# Shaping a minibinder against an NTF2 family protein

The surface our binder covers lies on a nuclear transport factor 2 family protein from Lachnoclostridium. It combines exposed strand edges, an acidic turn and a hydrophobic patch where helix meets sheet.

Target sequence: MLHTFIKDYYNTISFDRVEEWKEEALRDFFVRNAILFEYKDGIYHRKTIEEYVSEFTSLIKFHPECFEKGFQEKQVSVKIIENDIGMLVSSEYEKCYRISGKEIKEYGINNMSIVKEEGILKIACLIC

Starting binder, 75 residues: MKIRIDRKEQKLLVDGKEISFYAEGFQGSSSILQAPPVDVKIEGKRYHFKSGIDLILFLFDKLDTANEPSTVEIV

This is the structural model for those sequences.
């Protein structure tokens, strides 16, 4: 269940063509009031899921040349802690896309707090 | 040709050879697609880029001649 959920998350953010990007599908992985923190320059920047998804949609719109051959976010590793009150996931990932026809690979970490909302797995907090 | 940028350790490697590198505004988990203006010092010279994309384009122009396909890894 949880491993499939994480694989589905990466598949949902990934696409071969910009027309395949579905921001609503990504939003469905999160609880409505999910909290996101983007770690940048030693500072955690708090975002809503709407802000996070809209920013990615804007990147695709304003830099279509970087997404012309698709965009992949691939799981490199996953570590899971599961107990009675929830699930914690730390997943290393690789982003793949192109700039001027040349391949870019970016590595990062997604730390997720996952809950069950009416029996459905949802991300409550994402640190990336 | 392979370019590797390690944001946490502030290293630039070109085919495994380390080049003196320091970048402000390019740290953290943010994609270079989302990076704000970047101030970079490469081999003692200072540069200002309006985005991480512009930095990558500069590296392709200055470090990756036109003779082979290139990749960039960013950690």
């Amino acid at each position: 269940m949880l491993h499939t959920f994480i694989k589905d998350y990466y598949n949902t953010i990934s696409f071969d063509r910009v027309e395949e990007w579905k921001e609503e599908a990504l939003r469905d992985f999160f609880v409505r009031n999910a909290i996101l923190f983007e770690y940048k320059d030693g500072i955690y920047h708090r975002k809503t899921i709407e802000e996070y998804v809209s920013e990615f949609t804007s990147l695709i719109k304003f830099h279509p040349e970087c997404f012309e051959k698709g965009f992949q976010e691939k799981q490199v590793s996953v570590k899971i802690i599961e107990n009675d009150i929830g699930m914690l996931v730390s997943s290393e990932y690789e982003k793949c896309y192109r700039i001027s026809g040349k391949e870019i690979k970016e590595y990062g970490i997604n730390n997720m707090s996952i809950v069950k909302e009416e029996g459905i797995l949802k991300i409550a907090c994402l640190i990336c | 040709m392979k370019i590797r940028i390690d944001r946490k350790e502030q290293k630039l490697l070109v085919d495994g050879k380390e080049i003196s590198f320091y970048a402000e505004g390019f740290q953290g988990s943010s994609s270079i697609l989302q990076a704000p203006p970047v101030d970079v010092k490469i081999e003692g010279k200072r540069y200002h880029f309006k985005s991480g994309i512009d930095l990558i384009l500069f590296l392709f122009d200055k470090l990756d001649t036109a003779n082979e396909p290139s990749t960039v890894e960013i950690v």

A long binder loop runs past target E38 to D41 and reaches target L59, C66, F67 and Y97. The binder's first helix lies over target I99, and its last strand pairs with target E103 to Y107.

All structures and effects here come from comparing computed models, and none is measured. Each design makes substitutions in the current lead, the best binder so far, and is judged against it.

## The long loop

We begin with S30Y. Binder S30 rests against target E38 and hydrogen-bonds to it. I'd call S30Y neutral for predicted binding. The tyrosine gives up E38 and leans on target K40, perhaps trading one modest contact for another. The starting design remains the current lead.

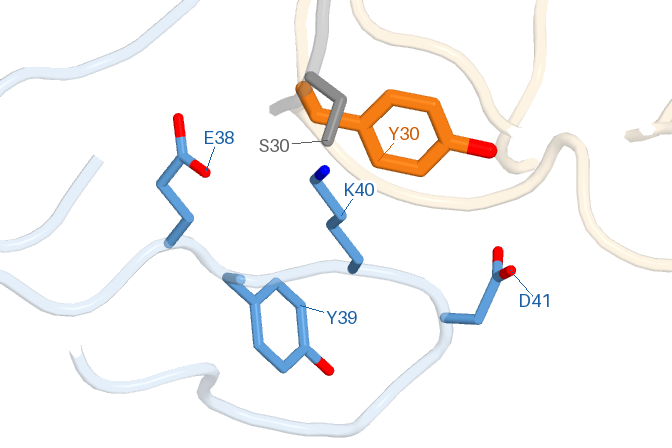
S30Y near target E38, Y39, K40 and D41, with the old side chain gray, the new one orange and target residues blue. These views use one predicted model apiece and draw its polar contacts as dashes; the text follows the consensus of the predictions, so the two can differ.

Next is S30A+I32M+L33I+E73D. Besides S30's bond, this involves binder I32 against target E106, binder L33 in the hydrophobic patch and binder E73 against target Y107. The set is predicted to be affinity-neutral and is not kept. A30 pairs its backbone with target Y39, M32 retains a backbone bond to E106, and D73 still meets Y107. I33 loses target C66 but holds L59, F67 and Y97, plausibly because it remains bulky and nonpolar.

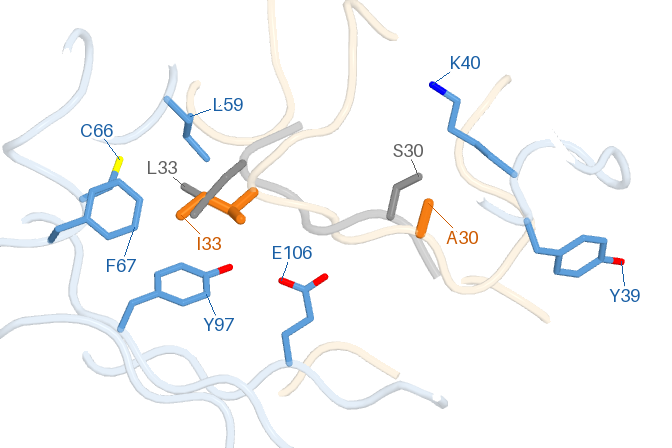
L33I and S30A with target Y39, K40, L59, C66, F67, Y97 and E106.

## The helix and its neighbors

In R7L+F60L+E73R+I74M, binder R7 and E73 start near target Y107, F60 covers target I99, K102 and I104, and I74 pairs with target K105 and Y107. Calculations indicate that the set disfavors complex formation. L60 keeps its partners, but the other three make no lasting contact, and the rest of the helix leaves I99. The binder's N-terminus now pairs with target E103, suggesting a rearranged interface that we cannot pin on one substitution.

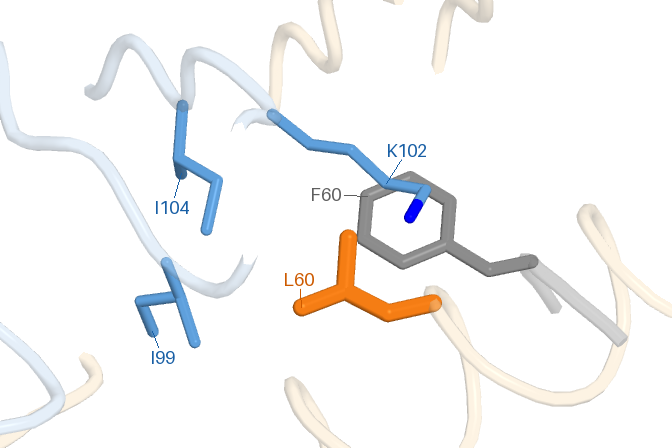
F60L beside target I99, K102 and I104.

L57H+D64E+T71A+E73N alters binder L57 on target I99, D64's salt bridge to target K102, T71's glancing contact with target E103, and E73 on target Y107. Once these are introduced, the predicted interaction weakens. No reliable bound arrangement emerges. A polar histidine may suit I99 poorly, but its effect is not isolated.

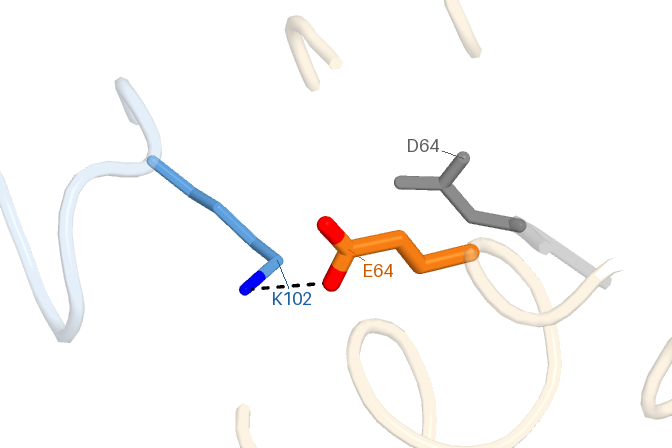
D64E beside target K102.

Now take G28A+S29L+Q34K+L57A. Binder G28 skims target Y39 to D41, and S29 hydrogen-bonds to the backbones of target Y39 and C128. Binder Q34 grazes target E38, E55 and L59, while L57 meets I99. On this prediction, binding would be much weaker. The binder's placement becomes uncertain; a crowded loop and reduced cover over I99 are both possible causes.

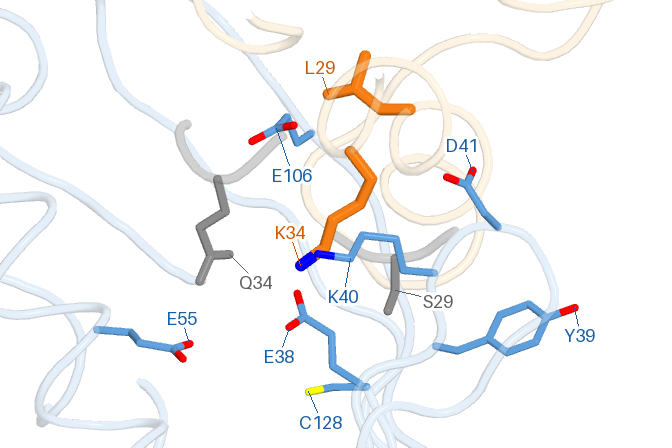
Q34K and S29L laid onto the earlier pose, near target E38 to D41, E55, E106 and C128.

## The hydrophobic patch and its surroundings

L33E replaces the binder leucine nestled among target L59, C66, F67 and Y97. I'd call it a heavy loser for predicted binding. The complex is no longer modelled with confidence. Burying a carboxylate means stripping away its water, a cost these nonpolar neighbors probably cannot repay.

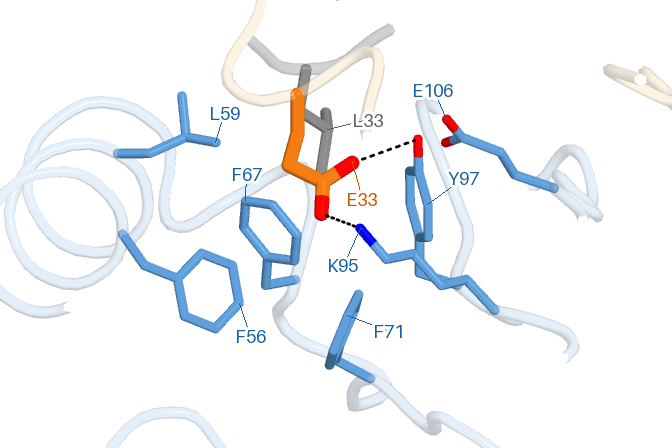
L33E with target F56, L59, F67, F71, K95, Y97 and E106.

S30G removes the binder side chain that bonds to target E38. The prediction is affinity-neutral. Glycine only brushes target E38, Y39 and E106. Since both tyrosine and glycine are tolerated, the serine's hydrogen bond seems dispensable, perhaps because water can replace it.

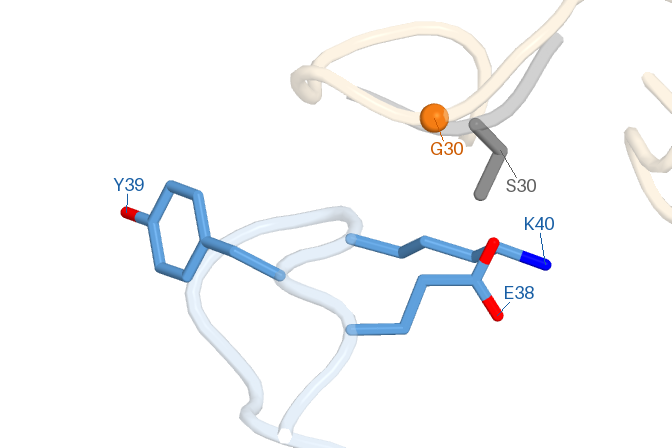
S30G near target E38, Y39 and K40.

L33R puts a positive charge in place of the leucine's contacts with target L59, C66, F67 and Y97. Calculations indicate that it disfavors complex formation. Its bound position is doubtful, and the likely lesson is that the patch dislikes charge of either sign.

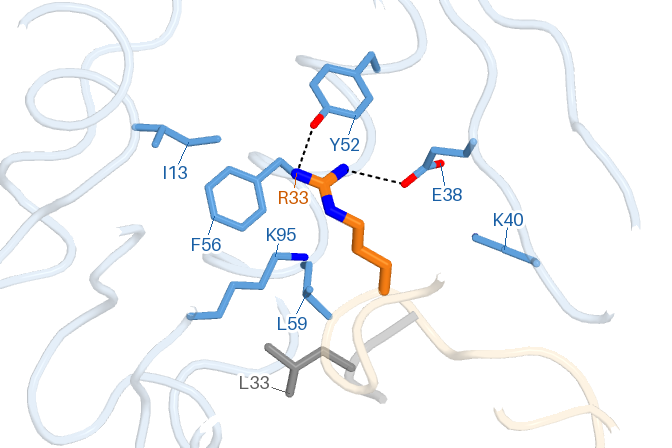
L33R with target I13, E38, K40, Y52, F56, L59 and K95.

Q34D+I53V+E73S+I74K changes binder Q34 near target E38 and E55, I53 against target H63 and I99, and the last-strand residues beside target K105 to Y107. With these in place, the modelled interaction weakens sharply. No dependable pose results. Repulsion between the new aspartate and the target's glutamates is one candidate, and lost hydrophobic bulk is another.

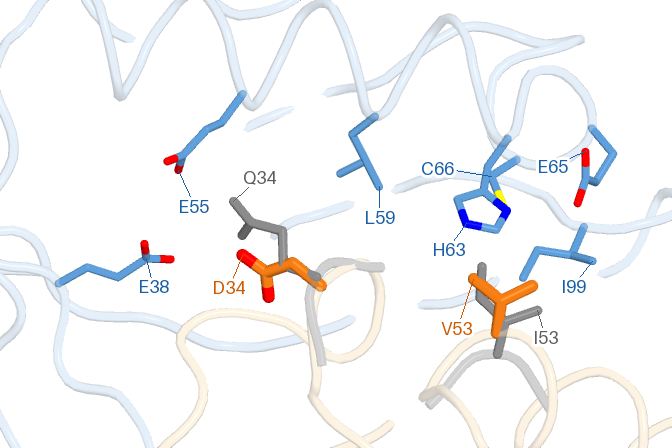
I53V and Q34D with target E38, E55, L59, H63, E65, C66 and I99.

L33A shortens the side chain that spans the target's hydrophobic patch. On this prediction, binding would be weaker. Alanine reaches only target Y97, and although binder I53 picks up target C66, that apparently does not compensate. Being nonpolar seems insufficient here without the size to fill the space.

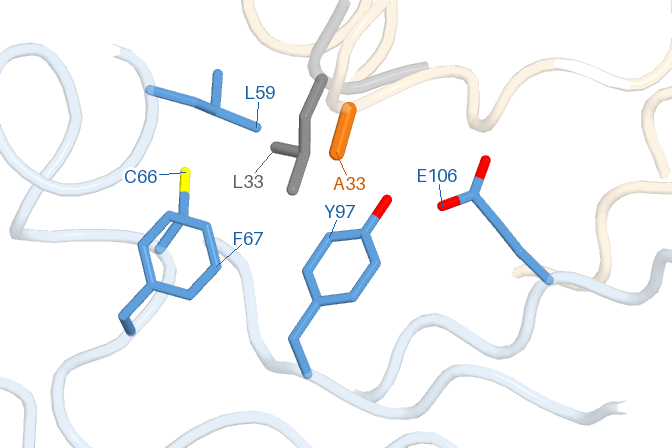
L33A with target L59, C66, F67, Y97 and E106.

S31Y replaces a binder serine that hydrogen-bonds to target E106. I'd call it a loser for predicted binding. With no trustworthy pose, we can only infer that the ring is too large or forfeits that bond.

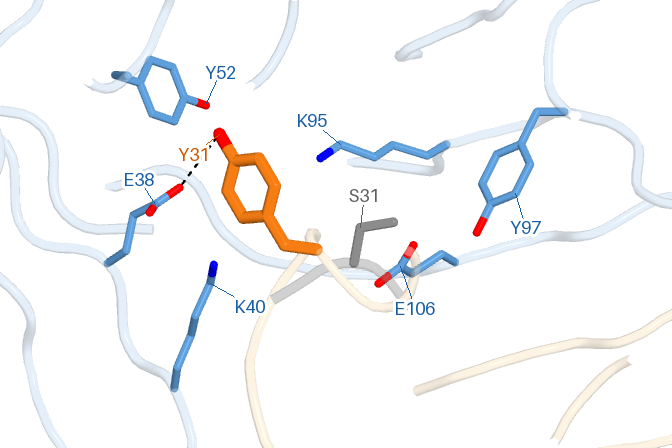
S31Y with target E38, K40, Y52, K95, Y97 and E106.

## The paired strands

I74D changes a binder residue whose backbone pairs with target K105 and Y107 and whose side lies against E106. It is predicted to be affinity-reducing. The docking becomes uncertain. Aspartate is a poor strand former and would sit beside a like charge on E106, either of which could loosen the pairing.

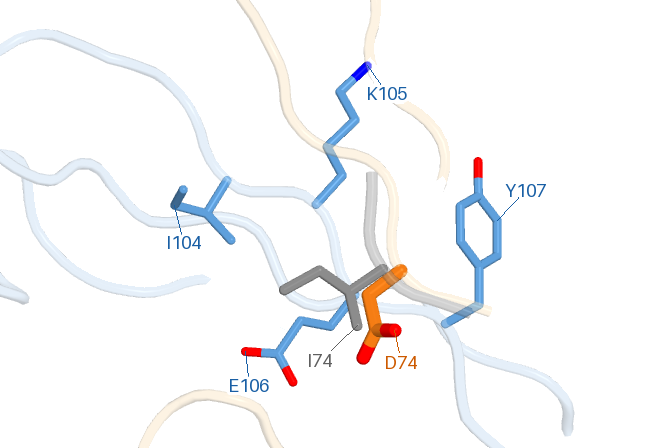
I74D beside target I104, K105, E106 and Y107.

V72N acts on the same strand, where binder V72 pairs with target E103 and K105 and touches I104. Calculations indicate that it strongly disfavors complex formation. No convincing complex forms in the model. Valine's branched, nonpolar side chain probably both supports the strand and covers I104, jobs for which asparagine is ill suited.

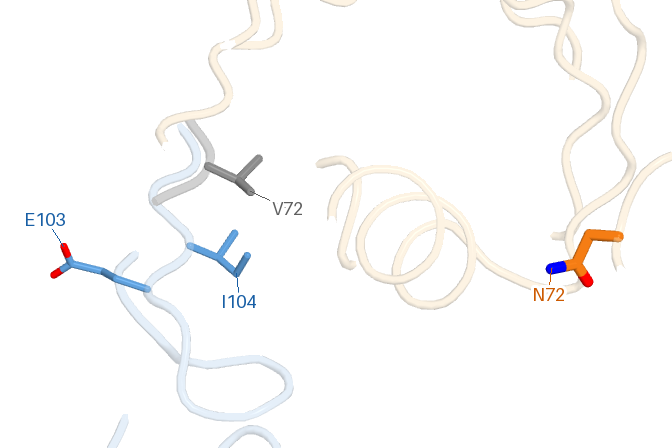
V72N laid onto the earlier pose, beside target E103 and I104.

S70L changes the binder serine lying against target K102. Once it is introduced, the predicted interaction weakens greatly. The binder finds no well-defined position, so the cause is unclear, though leucine may be too long for this spot.

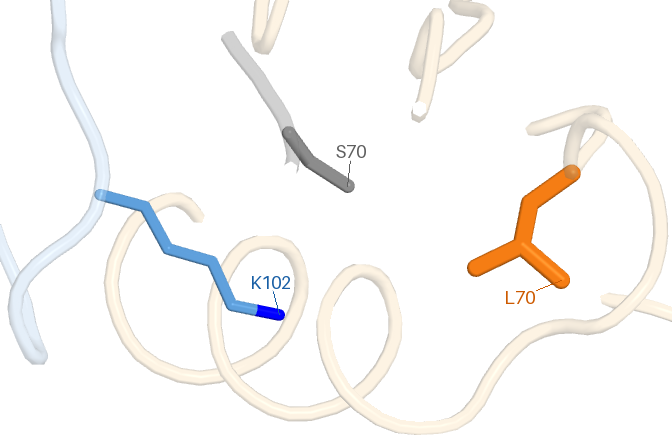
S70L laid onto the earlier pose, beside target K102.

## From the acidic turn to the far rim

P36G replaces a binder loop proline that only grazes target K40. On this prediction, binding would be stronger, and this design becomes the current lead. Glycine hardly touches K40 either, but binder F26 gains a backbone hydrogen bond to target D41. Releasing proline's rigid ring may let the loop settle better against the turn.

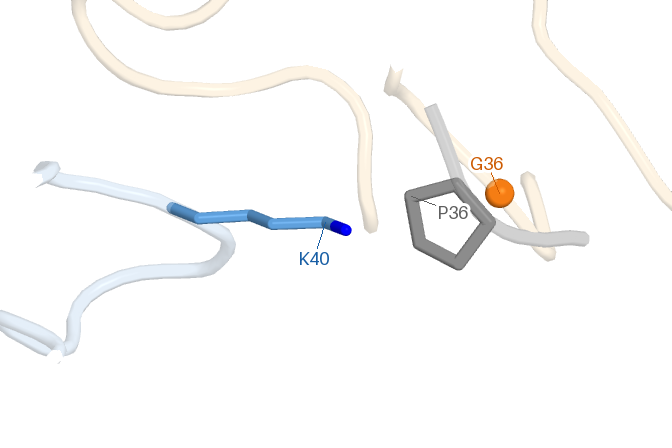
P36G near target K40.

S70V, added to P36G, returns to the serine against target K102. I'd call it a winner for predicted binding, and it is carried forward. Valine keeps the K102 contact, while binder F26 and Q27 lose backbone bonds to target D41, so the contacts do not explain the gain. Valine favors strands and is shorter than leucine, which may account for their opposite outcomes.

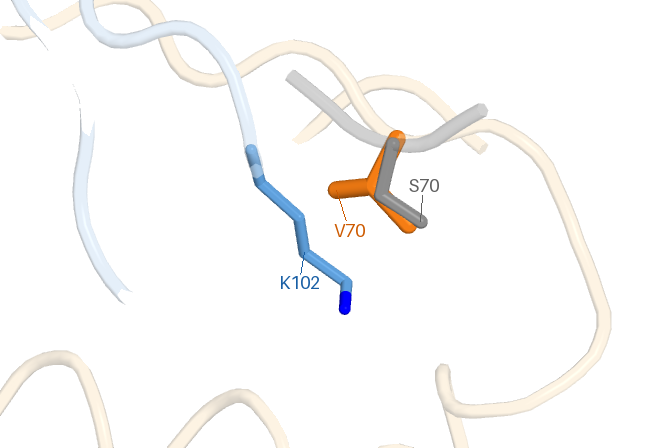
S70V beside target K102.

L33K, made on this new lead, again replaces the leucine in the target's hydrophobic patch. The prediction is strongly affinity-reducing. The pose is unresolved, as with glutamate and arginine. Lysine's hydrocarbon stem presumably cannot make up for its charged tip.

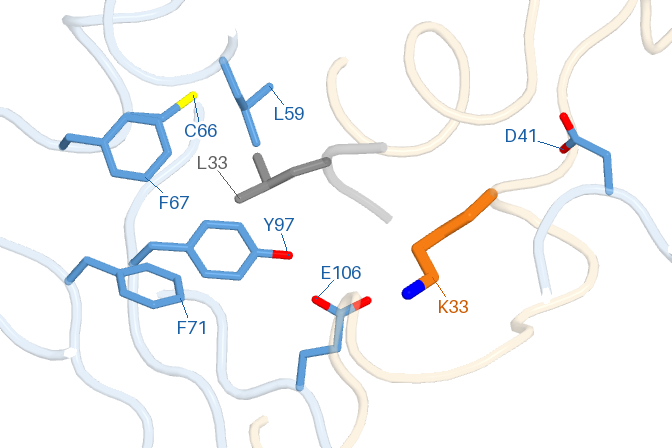
L33K laid onto the earlier pose, with target D41, L59, C66, F67, F71, Y97 and E106.

F60Y adds a hydroxyl to the binder ring that now rests on target I99, S100 and K102. Calculations indicate that it strongly disfavors complex formation. The model offers no secure placement. The hydroxyl may lack room or a hydrogen-bond partner, at the interface or within the binder.

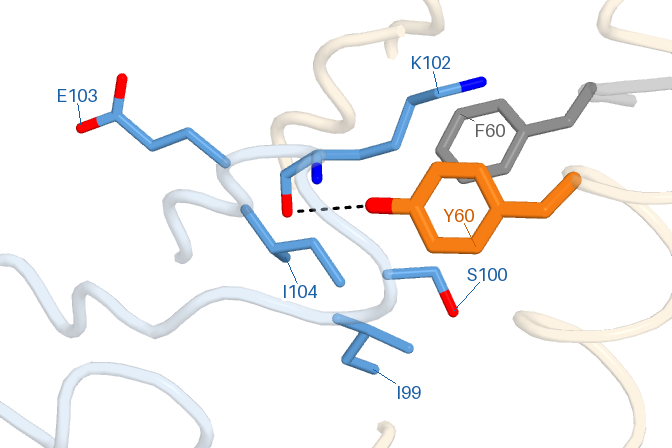
F60Y beside target I99, S100, K102, E103 and I104.

In Q27L+G28S+A35S+V40A, binder Q27 and G28 start by skimming target Y39, while A35 and V40 have no lasting target contact. Once the set is introduced, the predicted interaction strengthens, and all four are kept. S28 lies against target D41 and forms backbone bonds with D41 and G42. L27 still skims Y39, S35 grazes D41, and A40 stays clear. Binder S30 exchanges its bond to target E38 for one to the Y39 backbone, and binder T65 meets target K102. A better-seated loop is a plausible explanation, but no single substitution can take the credit.

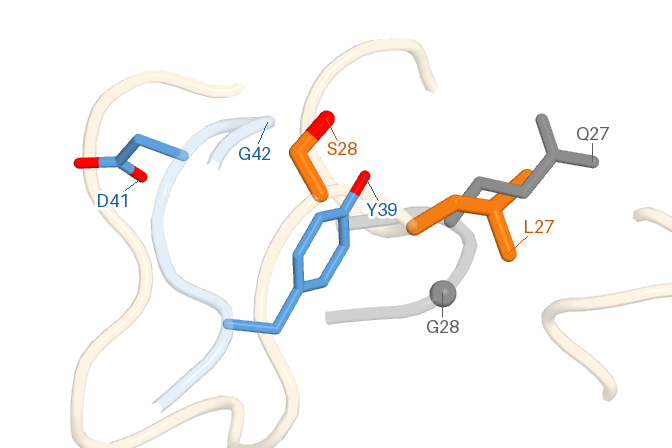
G28S and Q27L near target Y39, D41 and G42, with the old binder laid onto the new pose.

## What this target wants

The best design carries Q27L+G28S+A35S+P36G+V40A+S70V. Its interface is modelled with confidence, and its predicted binding is far better than that of the starting design.

Final binder: MKIRIDRKEQKLLVDGKEISFYAEGFLSSSSILQSGPVDAKIEGKRYHFKSGIDLILFLFDKLDTANEPVTVEIV

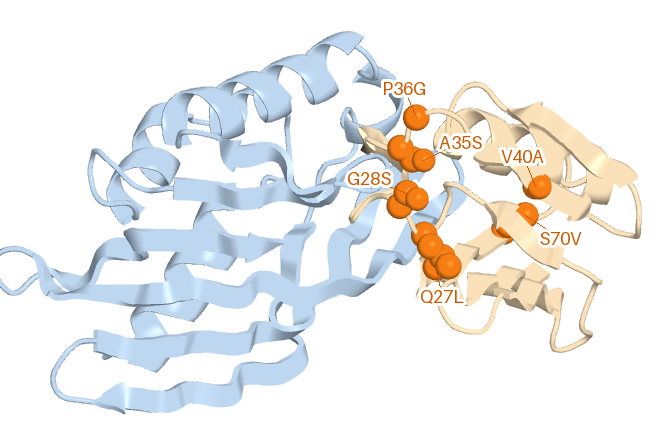
The whole final complex, with the target pale blue, the binder pale orange and side chains that differ from the start as orange spheres.

The predictions favor a bulky aliphatic residue at binder position 33, facing target C66, F67 and Y97, and they disfavor charge or alanine there. Over target I99, the best design keeps binder I53, I56, L57 and F60 nonpolar. Tyrosine at position 60 is disfavored, while positions 53 and 57 were changed only in combinations and 56 not at all.

Along target K102 to Y107, the predictions favor compact, branched, strand-forming side chains: binder V70, V72 and I74. Avoid leucine at 70, asparagine at 72 and aspartate at 74.

In the binder loop, they favor serine over tyrosine at position 31, facing target E106, while position 30 accepts very different sizes. They also favor glycine over proline at 36, and a loop whose backbone can hydrogen-bond along target Y39, D41 and G42.